Mutations in a minibinder against a Dyella LprI-like protein

The target is the lysozyme inhibitor LprI-like N-terminal domain-containing protein from an unclassified Dyella.

Target sequence: MDARRSEKATVTPRESAPQERPRITAFIAIAAGLTTERAAQDGRLNTTYKALLGKLQGEAKDDLVIAERARLDFHNKSDSLESALYGDGRVADLEVTQNEVFRLCERANTLERYLSIANDL

Starting binder sequence: LSPRQRLKIALIPLLRFIRRAKRLGLQSADDVYEIIDFMKEIMGPGVPGEVDEAERRLERNPELAEEIFEEIERLVEEAIRRV

A model of the two together, with the target as the first chain:
Amino acid sequence: MDARRSEKATVTPRESAPQERPRITAFIAIAAGLTTERAAQDGRLNTTYKALLGKLQGEAKDDLVIAERARLDFHNKSDSLESALYGDGRVADLEVTQNEVFRLCERANTLERYLSIANDL
Amino acid sequence: LSPRQRLKIALIPLLRFIRRAKRLGLQSADDVYEIIDFMKEIMGPGVPGEVDEAERRLERNPELAEEIFEEIERLVEEAIRRV
């Protein structure tokens, strides 16, 4: 029996369905969903990165480590810039989180493409 | 950035939140009160009078929540377009 969702599908960040607690406001439901999706995309990114590290050797492996270090630094600095840009407040913080999840998702997708190439070597 | 430009930048995340809530079907009366409160937090005394009118209509007619939700969405869109 197929699950309705596949963990291996090409991924965009998911919007969470509302929970079965009708007293929960939209902000709480959306924030919880983004936190869950952030953890999922971070996990996917790290799993894919480790797989790619295992396929590469020598200078290519060293270059991957350097690129991921730079990516993480860019990711963290982008969060800081967006916090300054959007200002304080719950809606602003949610926006920064949403963009954080999008960046993680795009990076994980990119690493999966690299892994596919490395698997064909 | 001018104060008006800062206000515009602060309203853009609110509009994206509103549209996400709508896509997820999160348009109850409580959800409308929430987006009104966010709009008031961002705009302060600059909030359009129509927002207070919509809030009063919601209080008297909570069954109109989805209609009023979309009215607030349009008011946020209009606020963003003003320079």

All structures and binding effects described here are computed, and none has been measured.

The first mutant, P13Y, ranks lower than the starting design, which serves as the template. In the binder's first helix, proline rests against target Y86 and E95, and tyrosine keeps those partners. Nearby, however, binder I9 loses target Y86 and binder L14 loses target V91. The large, rigid ring may be hard to fit here without disturbing its neighbours.

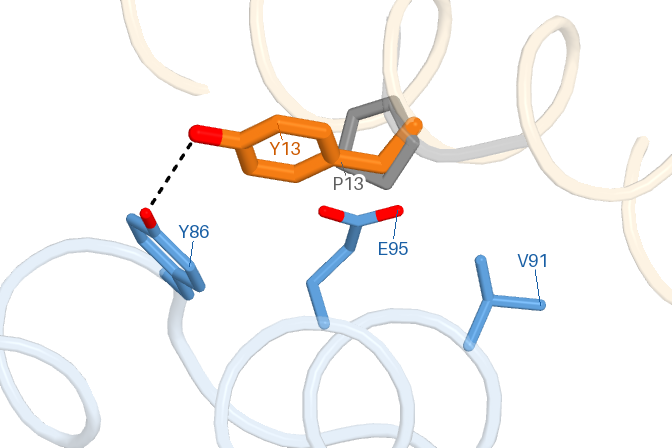
P13Y near target Y86, V91 and E95, with the old binder laid onto the new pose, the old side chain in gray, the new one in orange and target residues in blue. Throughout, dashed lines are the polar contacts of just the one model drawn; the description keeps to bonds found in a majority of the models.

D31S outperforms the template in silico. In the binder's second helix, aspartate lies against target A26 and hydrogen bonds to its backbone. Serine keeps the hydrogen bond with less packing, and binder L26, in a loop, gains contact with target A29. A small, neutral hydroxyl probably suits this nonpolar stretch better than a carboxylate, which is costly to remove from water. The D31S mutant becomes the template.

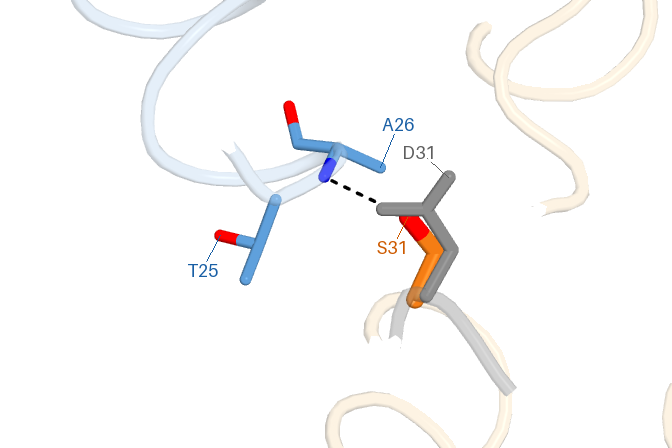
D31S beside target T25 and A26, with the old binder laid onto the new pose.

F38Y is predicted to be damaging. The phenylalanine, in the binder's second helix, sits against target F27, R90 and V91. Tyrosine keeps V91 but trades F27 and R90 for G89, and the pose shifts: binder F17 picks up target V91, while binder L24 leaves target I30. The added hydroxyl seems to prevent the ring from settling beside the target's own aromatic ring. The template keeps F38.

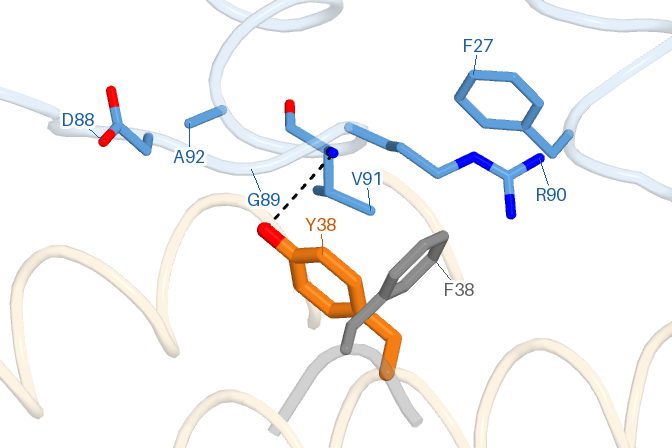
F38Y among target F27, G89, R90 and V91.

P13K ranks far lower than the template. Lysine retains proline's contacts with target Y86 and E95 and also reaches A92, while binder I9 and L14 again part from target Y86 and V91. It forms no salt bridge with the acidic target E95, so one plausible cost is a charge held in a partly buried site.

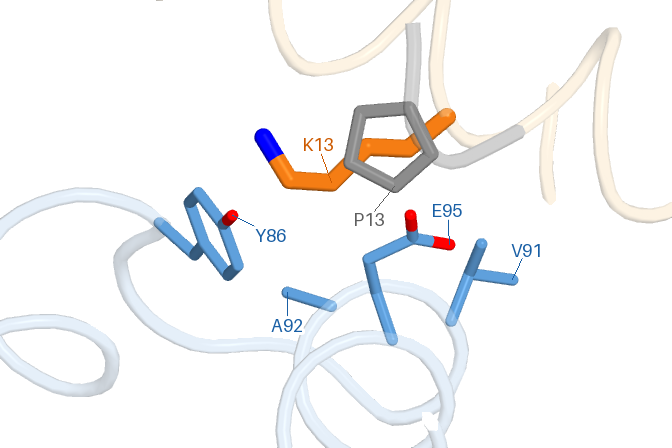
P13K with target Y86, V91, A92 and E95.

G46A is predicted to be tolerated, with no real change in rank. The position lies in a binder loop, and neither glycine nor alanine makes lasting contact with the target, so the added methyl group has no partner there. The mutation is not carried forward.

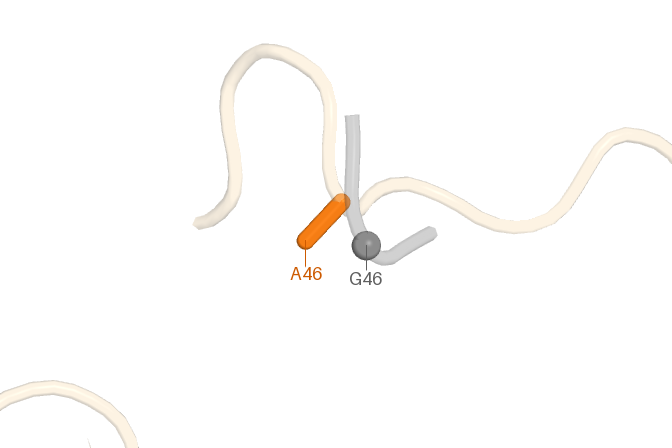
G46A, with no target residue close enough to be drawn.

D37R ranks level with the template. Aspartate in the binder's second helix lies against target R5 and forms a salt bridge with it, whereas arginine only grazes target R90. Since reversing the charge costs nothing evident, the bridge probably contributes little, as is common for ion pairs exposed to water. The template keeps D37.

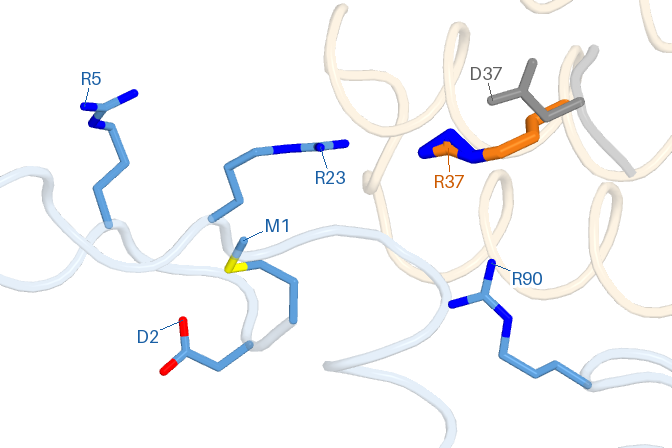
D37R with target residues including R5, R23 and R90.

K40R neither outperforms nor underperforms the template in silico. The mutation preserves a positive charge in the binder's second helix, and neither side chain engages the target consistently. Arginine's extra capacity for hydrogen bonding apparently goes unused, and lysine stays.

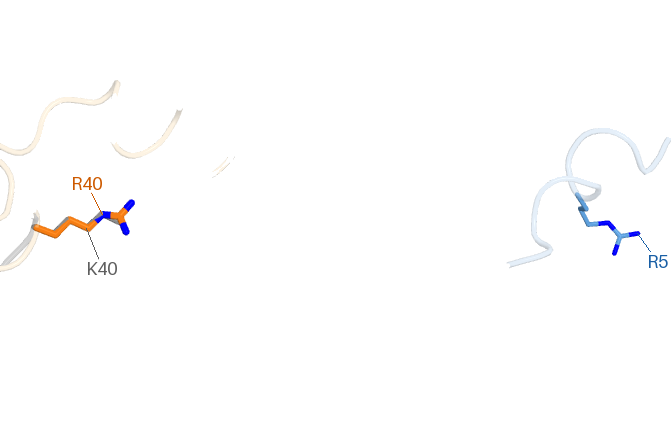
K40R shown with target R5.

Y33W is equivalent to the template by the score. Tyrosine, also in the binder's second helix, leans on target R5, while the larger tryptophan finds no stable partner. Aromatic rings can pair favorably with arginine, but this particular contact appears dispensable. The template is unchanged.

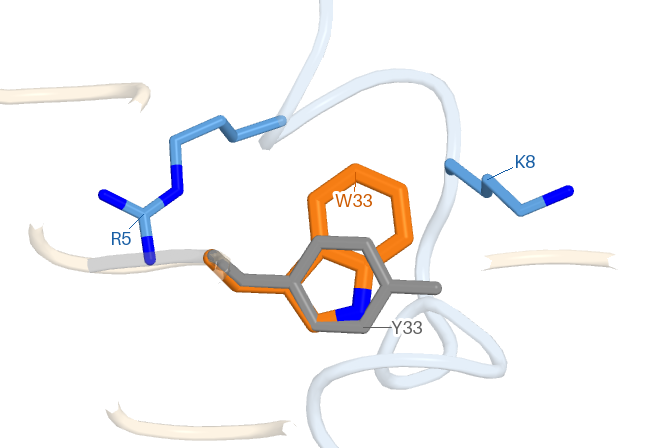
Y33W with target R5 and K8.

P13R underperforms in silico by a wide margin. Like proline, arginine contacts target Y86 and E95, and it adds a salt bridge to E95. Binder L14 loses target V91, although I9 keeps its contact this time. Taken with lysine, the result suggests that a long, positively charged side chain suits this site poorly even when it finds an acidic partner. A new salt bridge need not repay the cost of stripping water from the charges.

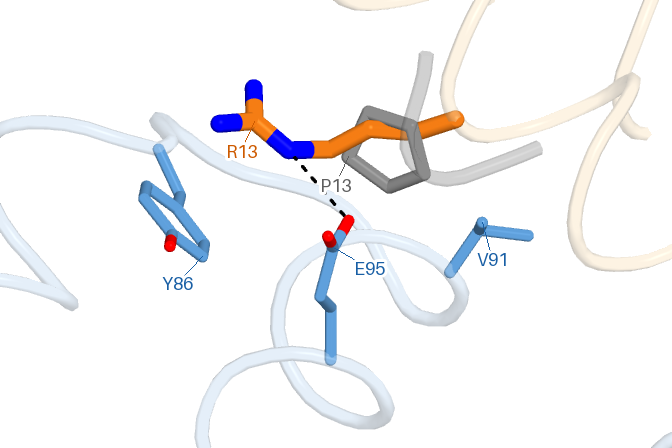
P13R beside target Y86, V91 and E95.

K40Y leaves the rank essentially unchanged. Tyrosine, like the lysine it replaces, has no persistent contact with the target. Neither the charge nor the shape of this second-helix side chain seems to matter much, and the mutation is set aside.

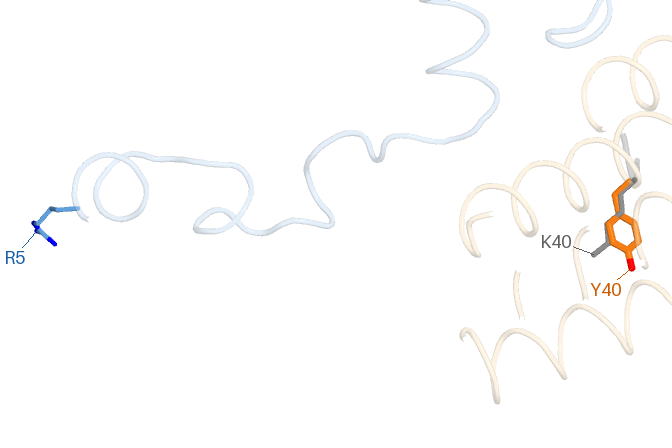
K40Y shown with target R5.

E55K is predicted to be tolerated, without benefit. Glutamate in the binder's third helix only brushes target R5, and lysine has no regular contact at all. With so little interaction to lose, it is reasonable that even a charge reversal passes unnoticed. The template retains E55.

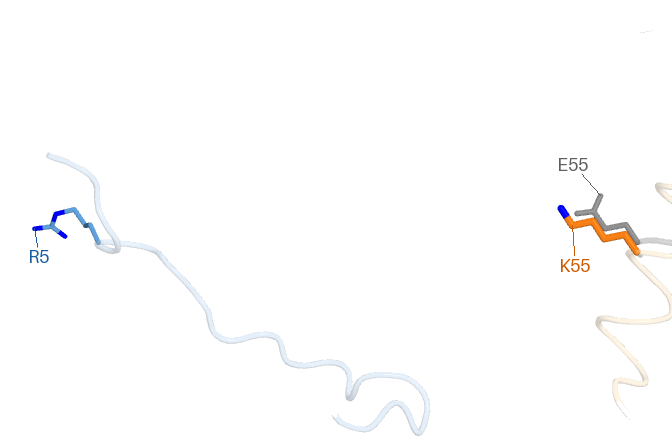
E55K shown with target R5.

F38M is inferior to the template by the score. Methionine touches the same target residues as phenylalanine, F27, R90 and V91, yet the pose shifts. The list of partners therefore does not explain the drop. Together with F38Y, it suggests a site that favors a flat, wholly nonpolar ring, which a flexible chain imitates imperfectly.

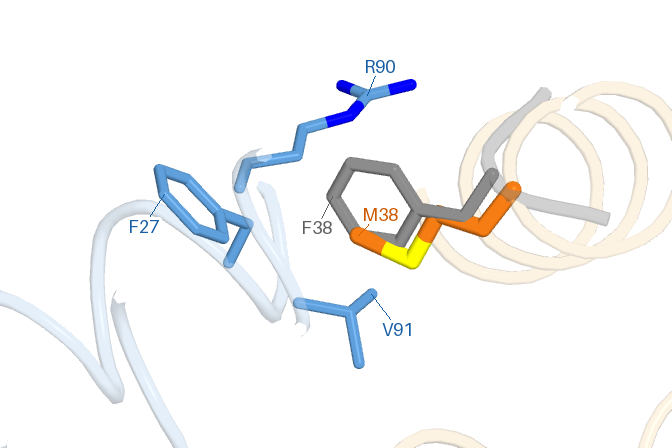
F38M among target F27, R90 and V91.

D30S ranks lower than the template. Aspartate, early in the binder's second helix, makes only glancing contact with target R5, A9, R23 and T25, and serine retains just the faint touch on T25. Such light contacts hardly account for the result. One possibility is that the negative charge attracts the nearby target arginines without forming a fixed salt bridge. The template keeps D30.

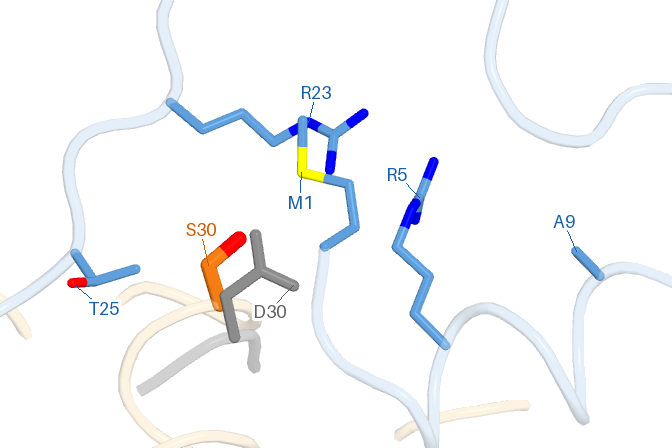
D30S with target R5, A9, R23 and T25.

I9V performs on a par with the template in silico. Both side chains reach target Y86 from the binder's first helix. Valine is a carbon smaller but still branched and hydrophobic, which appears sufficient for this contact. With nothing gained, isoleucine stays.

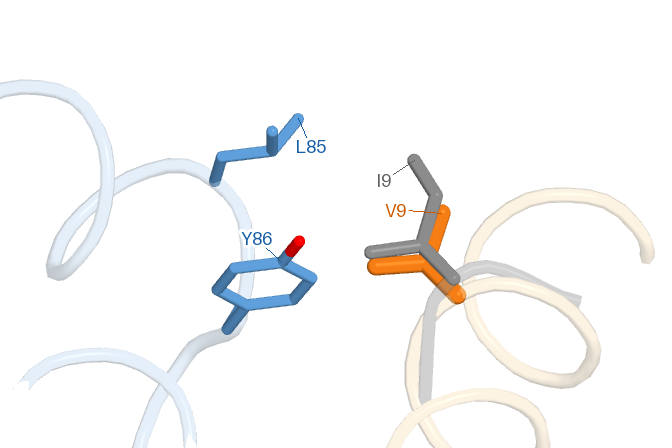
I9V beside target L85 and Y86.

P13L is superior to the template by the score. Leucine keeps proline's contacts with target Y86 and E95 and extends to A92. Elsewhere, binder E34 gains a hydrogen bond to the backbone of target A26. Binder L14 loses target V91, as it does with tyrosine, lysine and arginine at position 13, so that loss alone cannot explain their lower ranks. Lysine also reaches target A92, which points to the character of the side chain: leucine probably fills the space without bringing a charge or a bulky ring. It is also a better helix former than proline. P13L joins D31S in the template.

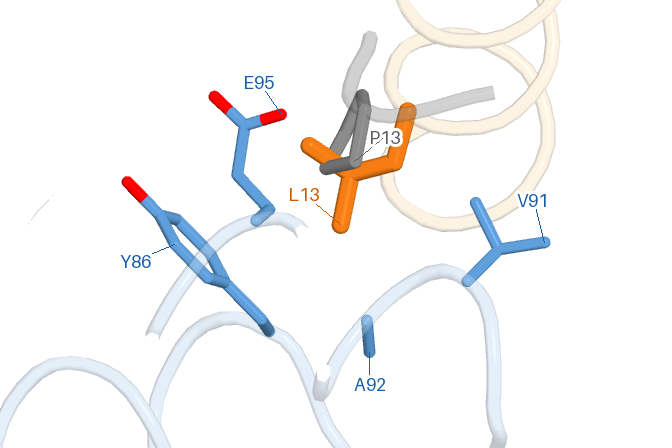
P13L with target Y86, V91, A92 and E95.

E55D ranks about even with the new template. In this template's model, binder E55 lies against target R5 and forms a salt bridge with it. The shorter aspartate preserves the bridge but gives up the packing, so side-chain length seems unimportant here. The mutation is not kept.

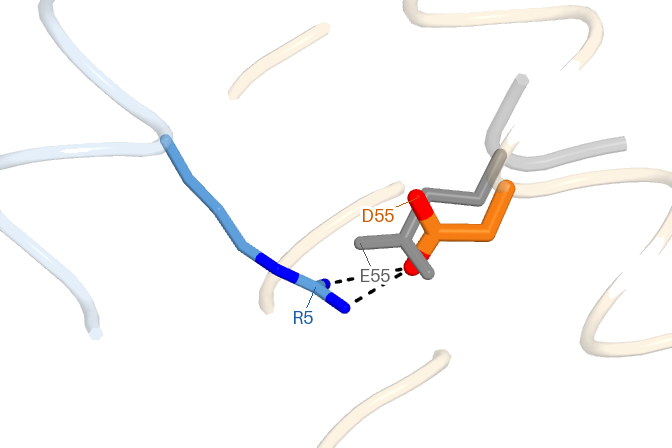
E55D shown with target R5.

F17H is predicted to be severely damaging. From the binder's first helix, phenylalanine spans a hydrophobic patch made of target A26, F27, I30 and L94. Histidine holds on to F27 alone. Its smaller, polar ring probably covers the patch poorly and places nitrogen atoms where they lack hydrogen-bond partners. A close approach of like charges, binder K40 and target R5, also disappears, but any relief falls well short of the loss. The template keeps F17.

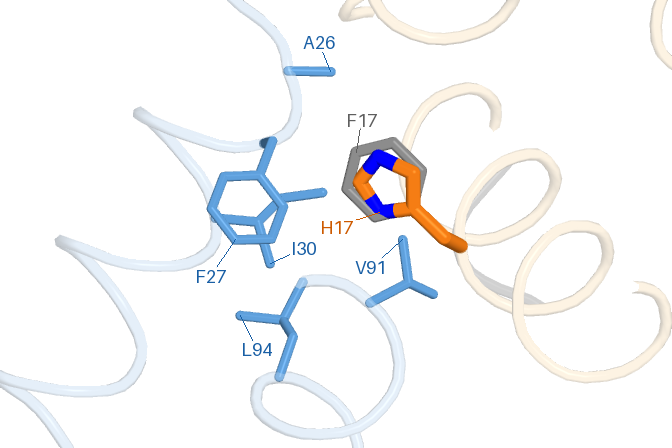
F17H among target A26, F27, I30, V91 and L94.

E55Q makes no appreciable difference to the rank. Neutral glutamine gives up both the packing and the salt bridge that glutamate has with target R5. That arginine also loses its bridge to binder D37 and its unfavorable closeness to binder K40, while binder E34 loses its hydrogen bond to the backbone of target A26. The charge interactions around target R5 may be weak or may partly cancel. The template stays as it is.

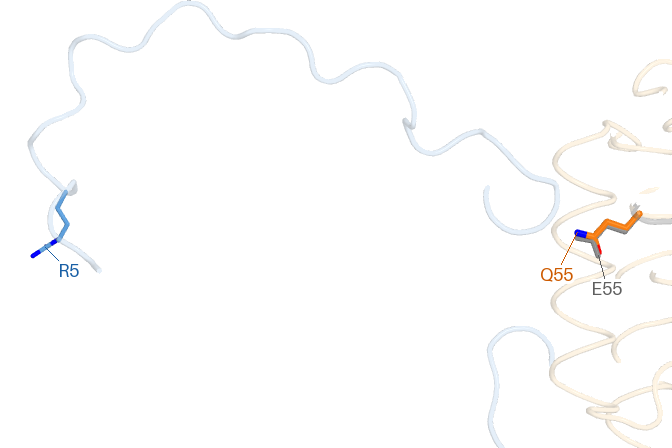
E55Q shown with target R5.

F69H is predicted to be tolerated, ranking alongside the template. Neither residue makes sustained contact with the target from this position in the binder's fourth helix. Even so, target R5 loses its salt bridges to binder D37 and E55 and its proximity to binder K40, another hint that these pairings come and go at little cost. The mutation is not adopted.

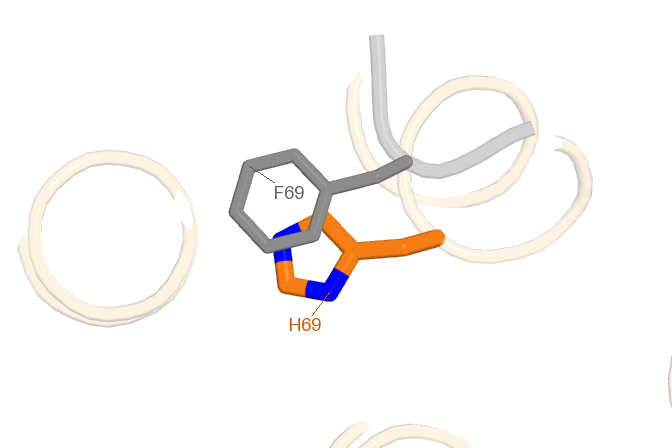
F69H, with no target residue near enough to be drawn.

The best design overall is P13L/D31S, which ranks far higher than the starting binder and has a confidently predicted interface.

Final binder sequence: LSPRQRLKIALILLLRFIRRAKRLGLQSADSVYEIIDFMKEIMGPGVPGEVDEAERRLERNPELAEEIFEEIERLVEEAIRRV

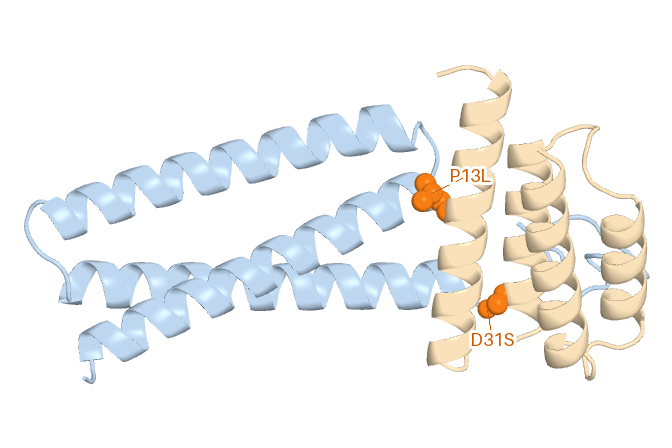
The whole final complex, with the target in pale blue, the binder in pale orange and the side chains that differ from the start as orange spheres.

The predictions favor a binder that covers this target's nonpolar surface with closely fitting hydrophobic side chains. Phenylalanine is preferred at binder position 17, against target A26, F27, I30 and L94, and at position 38, against target F27 and V91. At binder position 13, facing target Y86, A92 and E95, the medium-sized, aliphatic leucine is the best residue tried. Position 9 accepts either isoleucine or valine against target Y86.

Among polar residues, the predictions favor a small, neutral serine at binder position 31, hydrogen bonded to the backbone of target A26, and an aspartate retained at position 30, near target R23. The same exchange of aspartate for serine thus has opposite effects at adjacent positions. The final model also has binder E34 hydrogen bonded to target T25 and the backbone of A26 and F27, binder R16 paired with target E95, binder R20 bonded to target Q98, and binder L24 and L26 against target I30, although no mutant tests their importance.

The changes to avoid, by these predictions, are above all histidine at binder position 17 and lysine or arginine at 13, followed by tyrosine at 13, tyrosine or methionine at 38, and serine at 30. The mutations tried at binder positions 33, 37, 40 and 55, around target R5, and at positions 46 and 69, away from the interface, make little difference. Predicted binding appears to depend more on nonpolar fit and on the residues facing the target's R23 to F27 stretch than on salt bridges at the rim.